# Nanobody substitutions against a DUF479 protein from Leucothrix

The target, a DUF479 domain-containing protein from Leucothrix: MNYLAHLYLSQDECLSKTGNIMADFLKHVNLAEQPQGILDGIKNHQATDKFTDNHPLILGLKREFDPSYRRFVPIIIDVAYDHMLAKSWDRYHDEDLRVFTALSYTQLAAAERYMPTTMSHRLREISKHDWLASYVGVEAVEKTLIAISNRMRFDNHLDQSYGEVLQLYHLIEETFHDFFPELCAHIRAQNIESRAKVLCEVF

The starting nanobody, numbered sequentially along its chain: EVQLVESGGGLVQPGGSLRLSCVGSGRTDSIVLYGWYRQAPGQEPEFLARITRSGRIKYADSVKGRFTISRDLAKSTVYLQMDYLKPEDTAVYYCNAILLDAAGQAWGQGTQVTVSS

Here is the predicted structure of the unmutated complex.
């Protein structure tokens, strides 16, 4: 799952949301220095990805992609699924998407002192133009895949994968709506973050 | 672009009630939620309550059942009704707004609440 989905699966507080994002930025993180709420958010993110990566619906969807994209298919699905979540947001959440993203950016900013520089920089860029709410438009998938391709240190063709997303669009959408409720139920049952309490400054 | 002004603070006896108001001005159509916070001397700010544009409400556990947030969208005003006040509720109370368009917060200047016999 990518940023919007991981924020969706977080608790409504700053340390949970920060931990659920920080799991992608661990290279320069000293876990011993992190508050428990962030540590539990990292575990929640890892449980989300483990369930996703091993799920039969996701494994089946991966086989539908052109073999030339095989090494990138997990990234493509993660980005495409943030689009599917944003597009169908009112099906899964009773608050407006732009209210949810605005609150989330504020909660993340309140925990900036715990973040590695690469994480804080990325989140500032995302929040400037409400990138996460822009996922309602499918063109945000193309822009995101290009941005990820440009950050890779090696030659790749991930920036050309948008055609696969469009070709498989309805299959991706159907599979998302079958999968995502199972993911939400699984994460709720794991109850990884239920004991975390907010110790952030303001939020 | 958004200004917030709190009012309604003051001195009250334990067990008493106060109603705080926060009036927004400027680009109030950009506000997606209002919040109430407090800070006692030497302590970190504490979240109390928030209400979104759609009317979803959250309370901190420390005030749930005693404090009630409400709003009047036509007046760009948010309220905090505080009942059964205790000496530990003594603090400066701040209104906050989160803005659409990625980023801004607005804060009021604060209003003093003192709960003392």
């Amino acid at each position: 799952m990518n940023y919007l989905a991981h924020l969706y699966l977080s608790q409504d507080e700053c340390l949970s949301k920060t931990g659920n994002i920080m799991a992608d930025f661990l290279k320069h993180v000293n876990l011993a220095e992190q508050p428990q709420g962030i540590l539990d958010g990292i575990k929640n993110h890892q449980a989300t990805d483990k369930f996703t990566d091993n799920h039969p619906l996701i494994l089946g969807l991966k086989r539908e992609f052109d073999p030339s994209y095989r090494r990138f298919v997990p990234i493509i699905i993660d980005v495409a699924y943030d689009h599917m979540l944003a597009k169908s947001w009112d099906r899964y959440h009773d608050e407006d998407l732009r209210v949810f993203t605005a609150l989330s950016y504020t909660q993340l900013a309140a925990a900036e002192r715990y973040m590695p520089t690469t994480m804080s920089h990325r989140l500032r860029e995302i929040s400037k133009h409400d990138w996460l709410a822009s996922y309602v438009g499918v063109e945000a998938v193309e822009k995101t895949l290009i941005a990820i391709s440009n950050r890779m240190r090696f030659d790749n063709h991930l920036d050309q994968s948008y055609g696969e997303v469009l070709q498989l669009y309805h299959l991706i959408e159907e599979t998302f709506h079958d999968f995502f409720p199972e993911l939400c139920a699984h994460i709720r049952a794991q109850n990884i973050e239920s004991r975390a309490k907010v110790l952030c400054e303001v939020f | 672009e958004v200004q917030l002004v709190e009012s309604g603070g003051g001195l009250v006896q334990p067990g008493g009630s106060l109603r705080l108001s926060c009036v927004g001005s400027g680009r109030t159509d950009s506000i997606v939620l209002y919040g109430w916070y407090r800070q006692a001397p030497g302590q970190e700010p504490e979240f109390l309550a928030r209400i979104t544009r759609s009317g979803r409400i959250k309370y901190a556990d420390s005030v749930k059942g005693r404090f009630t947030i409400s709003r009047d969208l036509a007046k760009s005003t948010v309220y905090l009704q505080m009942d059964y006040l205790k000496p530990e509720d003594t603090a400066v109370y701040y209104c906050n707004a989160i803005l659409l368009d990625a980023a801004g917060q607005a804060w009021g200047q604060g209003t003093q609440v003192t709960v003392s016999s």

Every structure and every effect on binding described here was predicted by computation, not measured.

## 1. Positions 33, 99 and 105

The first trial combined leucine 33 to phenylalanine in CDR1 with leucine 99 to phenylalanine and glutamine 105 to serine in CDR3. The original residues respectively packed against target Leu103, grazed target Ala102 and rested on target Thr106.

The combination was predicted to be damaging, and the starting sequence remained the working design. Both phenylalanines kept their predecessors' contacts, but the short serine had no stable partner. Binder Tyr37 lost target Phe203 and binder Ile98 lost target Leu103. Reduced packing may have outweighed a new salt bridge between binder Glu44 and target Arg113.

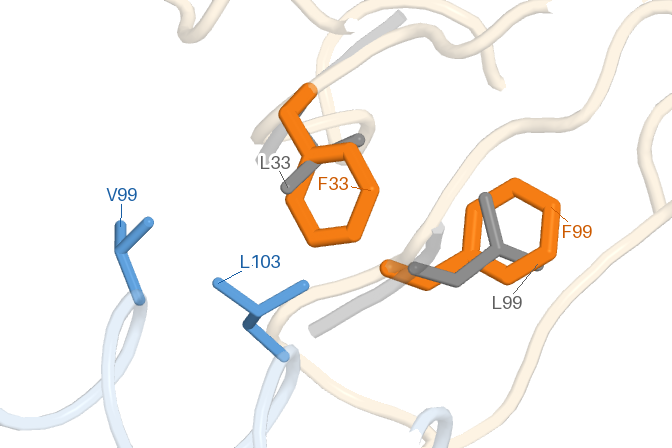
Leucines 33 and 99 to phenylalanine near target Val99 and Leu103, with old side chains gray, new ones orange and target residues blue. Throughout, dashed lines are the polar contacts of just the one model drawn; the discussion ignores those that don't recur across predictions.

## 2. Positions 33, 56 and 58

Leucine 33 to methionine was joined by arginine 56 to asparagine and lysine 58 to histidine, both in CDR2. Leu33 lay against target Leu103, while Arg56 packed on target Asp94 and Glu95 and formed a salt bridge with Asp94. Lys58 held target Asp12 through a salt bridge and a hydrogen bond to its backbone.

Computed binding went down, and the set was discarded. Met33 still touched target Leu103, but binder Arg50 and Ile98 no longer did. Asn56 made only a hydrogen bond to Glu95, and His58 had no lasting contact. Losing two salt bridges and some packing plausibly contributed, though no single substitution could be blamed.

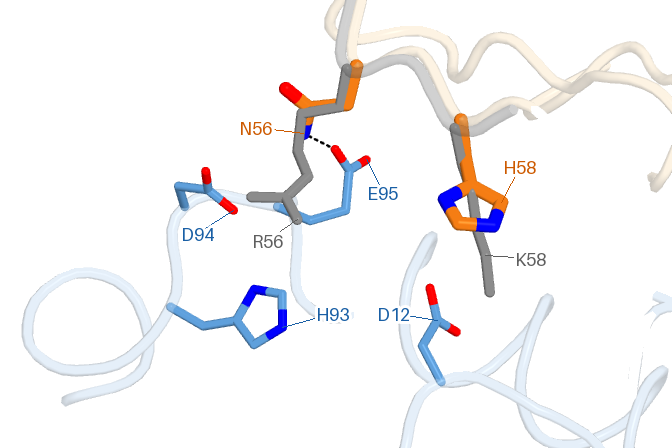
Arginine 56 to asparagine and lysine 58 to histidine, with target Asp12, His93, Asp94 and Glu95.

## 3. Position 56

Arginine 56 to histidine replaced the residue that lay across target Asp94 and Glu95 and paired with the charge of Asp94.

The variant ranked better and became the working design. His56 gave up the salt bridge but packed against both acidic residues and hydrogen-bonded to Glu95. Its compact ring probably suited the site by combining the packing of arginine with the hydrogen bond seen for asparagine.

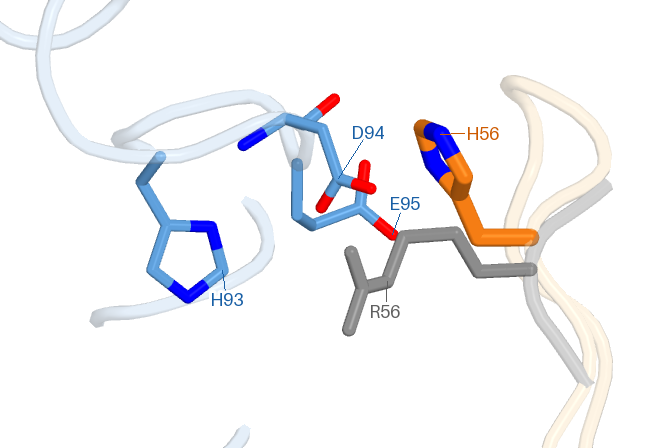
Arginine 56 to histidine, with target His93, Asp94 and Glu95.

## 4. Position 102

Alanine 102 to glycine removed a CDR3 methyl group from a residue that only brushed target Ser127 and Lys128.

This was predicted to stabilize the complex and was carried forward. Gly102 retained just a faint contact with Ser127, so the contacts did not explain the gain. Glycine's greater backbone freedom may have let the loop settle more comfortably.

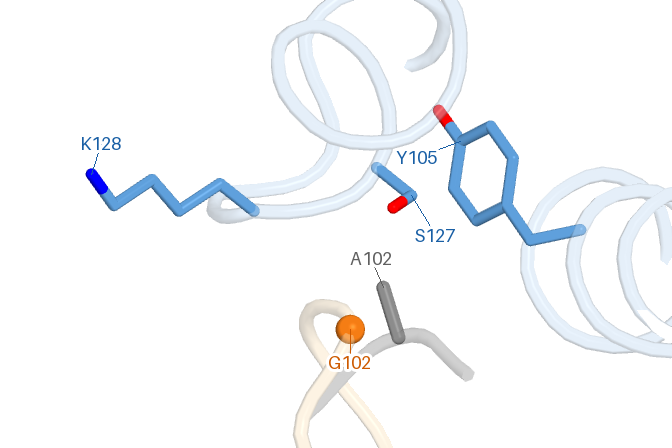
Alanine 102 to glycine, with target Tyr105, Ser127 and Lys128.

## 5. Positions 32, 52 and 100

This trial made three substitutions: valine 32 to isoleucine, threonine 52 to arginine and leucine 100 to asparagine. Val32 and Thr52 both packed on target Val99, and Thr52 also lay against target Glu95 and hydrogen-bonded to it. Leu100 leaned on target Arg98.

The set was predicted to be severely damaging and was dropped. The nanobody could not be placed on the target reliably, leaving no new contacts to interpret. A long arginine might have crowded the space that threonine occupied, but its effect was not isolated.

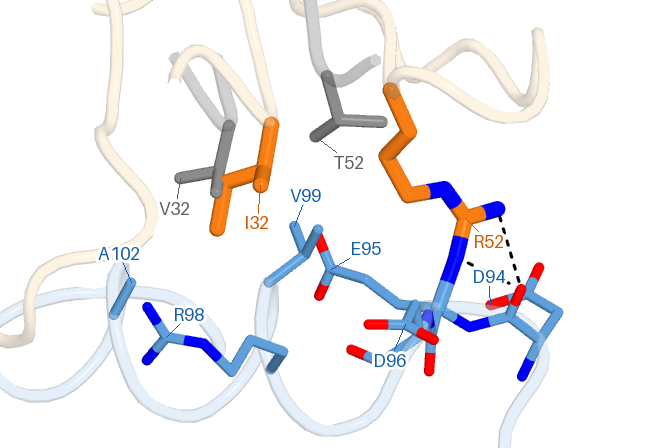
Threonine 52 to arginine and valine 32 to isoleucine, with target Asp94, Glu95, Asp96, Arg98, Val99 and Ala102.

## 6. Position 100

Leucine 100 to glutamine put a polar side chain where the binder had packed against target Arg98.

The substitution was predicted to be tolerated, with no clear gain, so the working design kept leucine. Gln100 found no consistent partner, and binder Tyr37 lost its packing on target Phe203. Neither contact appeared essential in this setting.

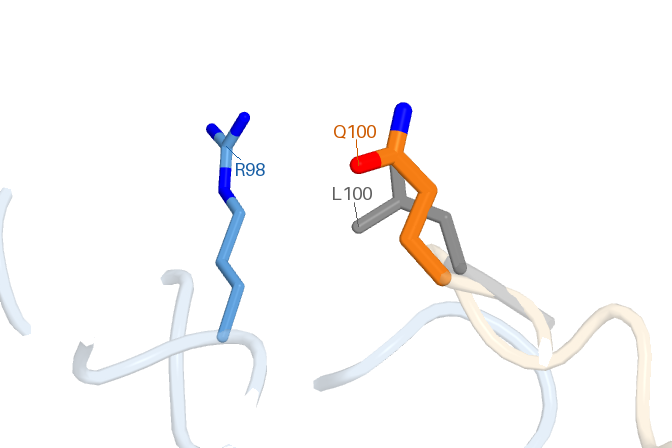
Leucine 100 to glutamine, with target Arg98.

## 7. Position 105

Glutamine 105 to asparagine shortened the binder side chain resting on target Thr106 by one methylene group.

Computed binding was essentially unchanged, and glutamine stayed. Asn105 kept its amide but only skimmed Thr106, suggesting that close packing here contributed little.

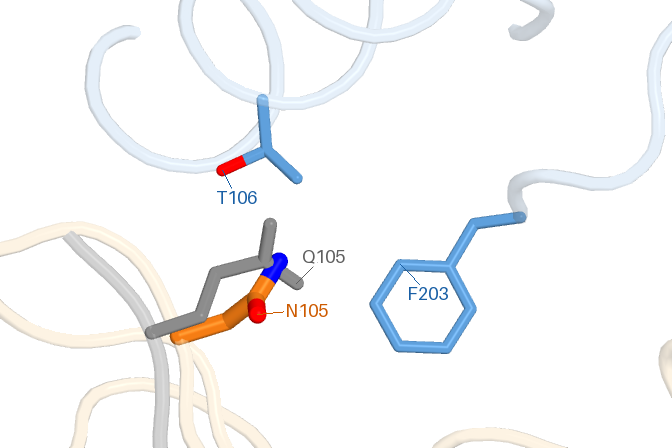
Glutamine 105 to asparagine, with target Thr106 and Phe203.

## 8. Position 33

Leucine 33 to isoleucine changed the shape, but not the size, of the CDR1 residue packed against target Leu103.

The change was predicted to be advantageous and entered the working design. Ile33 kept Leu103 and also reached target Val99, one helical turn away. Branching nearer the backbone probably let it cover both hydrophobic residues, whereas leucine, phenylalanine and methionine had each packed on Leu103 alone.

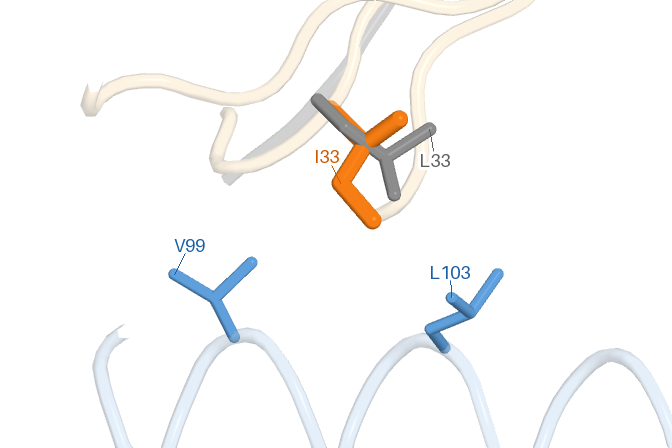
Leucine 33 to isoleucine, with target Val99 and Leu103.

## 9. Position 99

Leucine 99 to phenylalanine, part of the first trial, was now made alone. The binder's leucine had only a marginal contact with target Ala102.

The variant ranked about level with the working design and was not adopted. The ring's contact with Ala102 was equally marginal, so the extra hydrophobic surface apparently had little to bury itself against. This hinted that the first trial's loss came from its other substitutions.

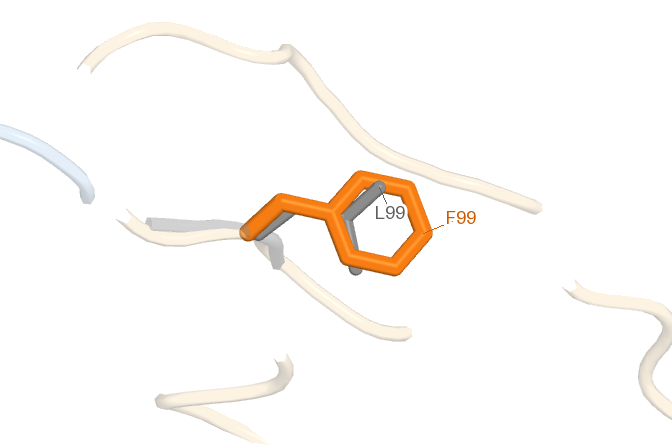
Leucine 99 to phenylalanine, with no target residue near enough to be drawn.

## 10. Position 56

Histidine 56 to arginine restored the starting residue in place of a ring that packed on target Asp94 and Glu95 and hydrogen-bonded to Glu95.

The reversal was expected to hurt, and histidine was retained. Arg56 regained the Asp94 salt bridge and packed on Glu95, but lacked the hydrogen bond and the packing on Asp94. Together with trial 3, this suggested that fit mattered more here than charge pairing.

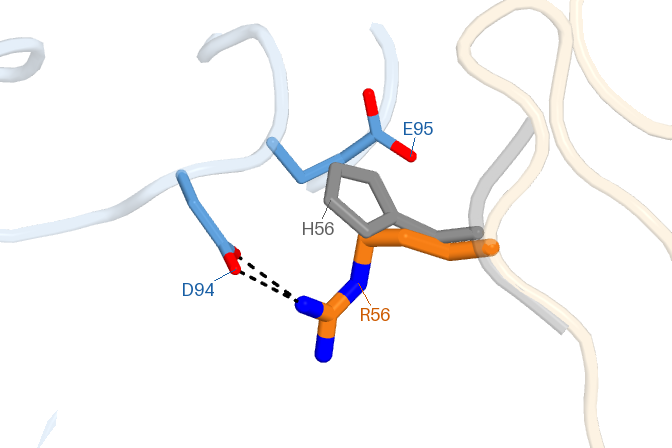
Histidine 56 to arginine, with target Asp94 and Glu95.

## 11. Position 50

Arginine 50 to serine truncated a CDR2 residue that formed a salt bridge with target Asp12 and packed against target Leu103.

Computed binding fell sharply, and the substitution was rejected. Ser50 lost both interactions and made only a glancing contact with target Phe203. Arginine had probably done two jobs, offering a charged tip to the acid and a long stem to the leucine, and serine could do neither.

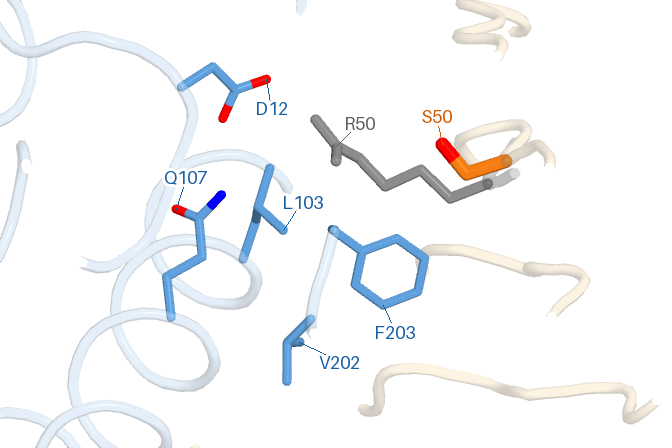
Arginine 50 to serine, with target Asp12, Leu103, Gln107, Val202 and Phe203.

## 12. Positions 56, 100 and 101

Histidine 56 to isoleucine was combined with leucine 100 to glutamine and aspartate 101 to tyrosine. His56 packed on target Asp94 and Glu95, hydrogen-bonding to the latter, and Leu100 touched target Arg98. Asp101 formed a salt bridge with Arg98 but also sat near the like charge of target Asp130.

The variant ranked worse and was set aside. Ile56 preserved the packing but could not supply the hydrogen bond, Gln100 had no persistent contact, and Tyr101 packed on Arg98 without a salt bridge. Either lost polar interaction could have contributed.

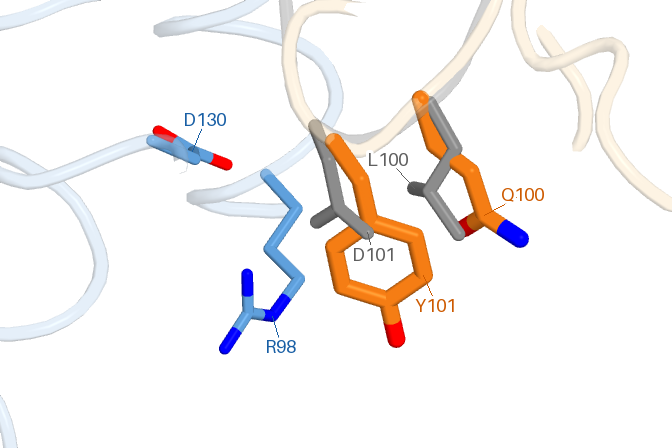
Aspartate 101 to tyrosine and leucine 100 to glutamine, with target Arg98 and Asp130.

## 13. Position 52

Threonine 52 to asparagine altered the CDR2 residue that hydrogen-bonded to target Glu95 and packed on both Glu95 and target Val99.

This was predicted to destabilize the complex greatly, so threonine stayed. Asn52 kept both interactions with Glu95 but lost Val99. Nearby, binder Ser54 lost its hydrogen bond to Glu95, and binder His56 its packing on that residue. Threonine's small, branched shape seemed to support the whole cluster, which a hydrogen bond alone could not preserve.

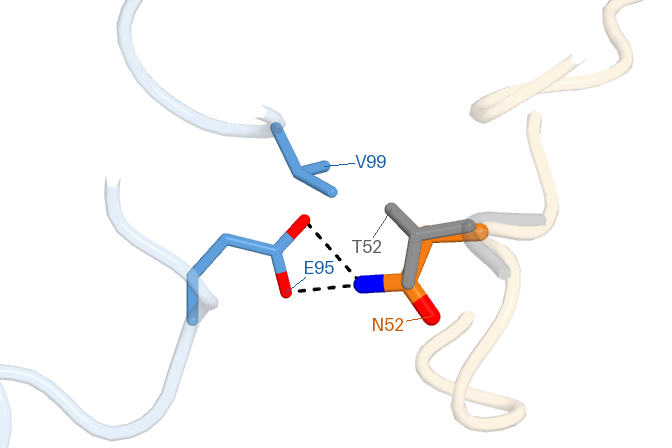
Threonine 52 to asparagine, with target Glu95 and Val99.

## 14. Positions 100, 101 and 104

Leucine 100 to glutamine and aspartate 101 to tyrosine returned, now with glycine 104 to arginine. Leu100 packed on target Arg98, Asp101 paired with that arginine while lying close to target Asp130, and Gly104 had no regular partner.

Computed binding went up, and all three joined the working design. Tyr101 packed on target His129 and Asp130, Gln100 grazed target Arg98 and Ala102, and Arg104 made no stable contact. Binder Gly102 gained a backbone-to-backbone hydrogen bond with target Ser127 and binder Ala103 packed on target Tyr105, although binder Val32 lost target Val99.

A resettled CDR3, relieved of one charge repulsion, may have accounted for the gain. No substitution could take sole credit, and the contrast with trial 12 could have reflected keeping His56, adding Arg104 or both.

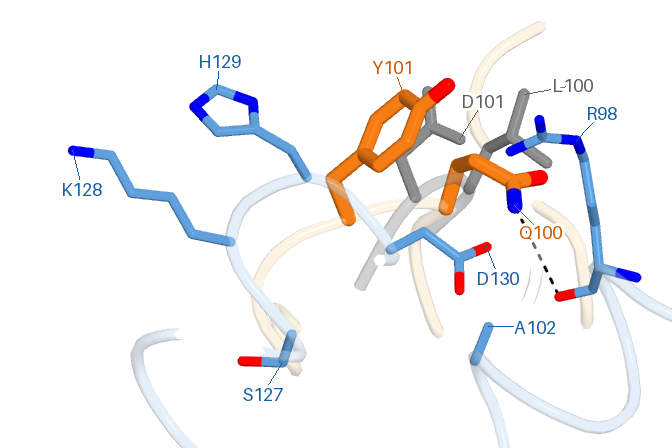
Aspartate 101 to tyrosine and leucine 100 to glutamine, with target Arg98, Ala102, Ser127, Lys128, His129 and Asp130.

## 15. Position 50

Arginine 50 to isoleucine placed a purely hydrophobic side chain at the position linking target Asp12 and Leu103.

The substitution was expected to hurt badly and was not kept. No dependable binding geometry emerged. Given the serine result, the position probably needed arginine's reach and charge, for which hydrophobic bulk was no substitute.

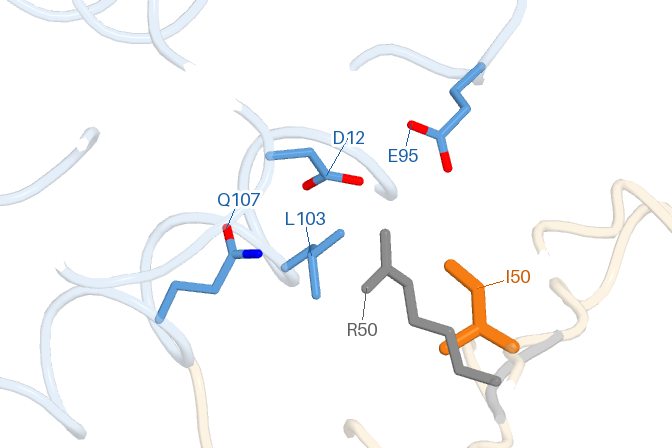
Arginine 50 to isoleucine, with target Asp12, Glu95, Leu103 and Gln107.

## 16. Positions 33, 58 and 102

Isoleucine 33 to leucine accompanied lysine 58 to tyrosine and glycine 102 to aspartate. Ile33 covered target Val99 and Leu103, Lys58 gripped target Asp12 by its charge and backbone, and Gly102 shared a backbone hydrogen bond with target Ser127.

The variant ranked far worse, leaving the working design unchanged. Leu33 lost Val99, though binder Val32 regained it, and Tyr58 merely brushed target Asp12 and Glu95. Asp102 kept the backbone bond and added packing on target Lys128. Releasing Asp12 and undoing the favorable isoleucine were plausible causes, but their shares could not be separated.

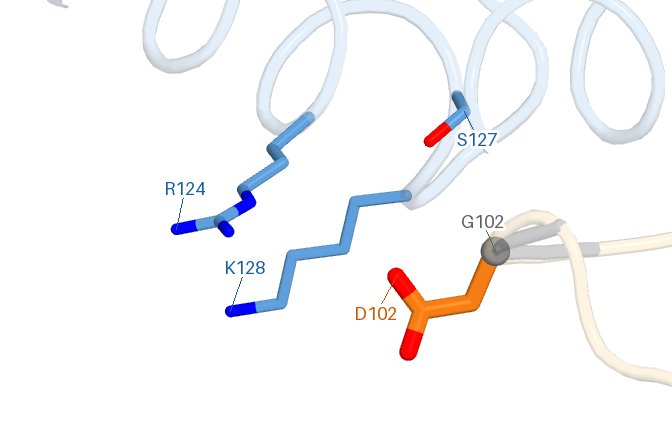
Glycine 102 to aspartate, with target Arg124, Ser127 and Lys128.

## The resulting design

The best design was the one from trial 14: EVQLVESGGGLVQPGGSLRLSCVGSGRTDSIVIYGWYRQAPGQEPEFLARITRSGHIKYADSVKGRFTISRDLAKSTVYLQMDYLKPEDTAVYYCNAILQYGARQAWGQGTQVTVSS

It carried Ile33, His56, Gln100, Tyr101, Gly102 and Arg104. It ranked far better than the starting nanobody, and its interface was predicted with confidence.

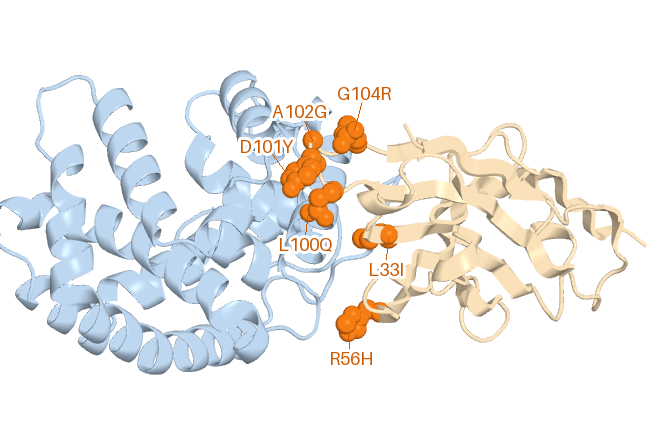
The final complex, with the target pale blue, the binder pale orange and side chains that differ from the start as orange spheres.

## What the target wants from a binder

The predictions favored long, positive side chains at binder positions 50 and 58, both paired with target Asp12. The evidence was strongest for Arg50, since Lys58 was only replaced in combinations. Around target Glu95, they favored compact hydrogen-bonding residues: Thr52, Ser54 and His56. Binder Arg53 added a salt bridge to target Asp96 in the final model.

Hydrophobic contacts completed the modelled core. Branched Ile33 covered target Val99 and Leu103, binder Ile98 met target Ala102 and Thr106, and framework Tyr37 lay on target Val202 and Phe203. In CDR3, the predictions favored glycine at 102 and, as a group, Gln100, Tyr101 and Arg104, while positions 99, 100 and 105 tolerated the single changes tried.

The changes to avoid, on these predictions, were shortening and neutralizing Arg50, reshaping Thr52, giving up the contacts of Lys58, and trading the close fit of His56 for a salt bridge.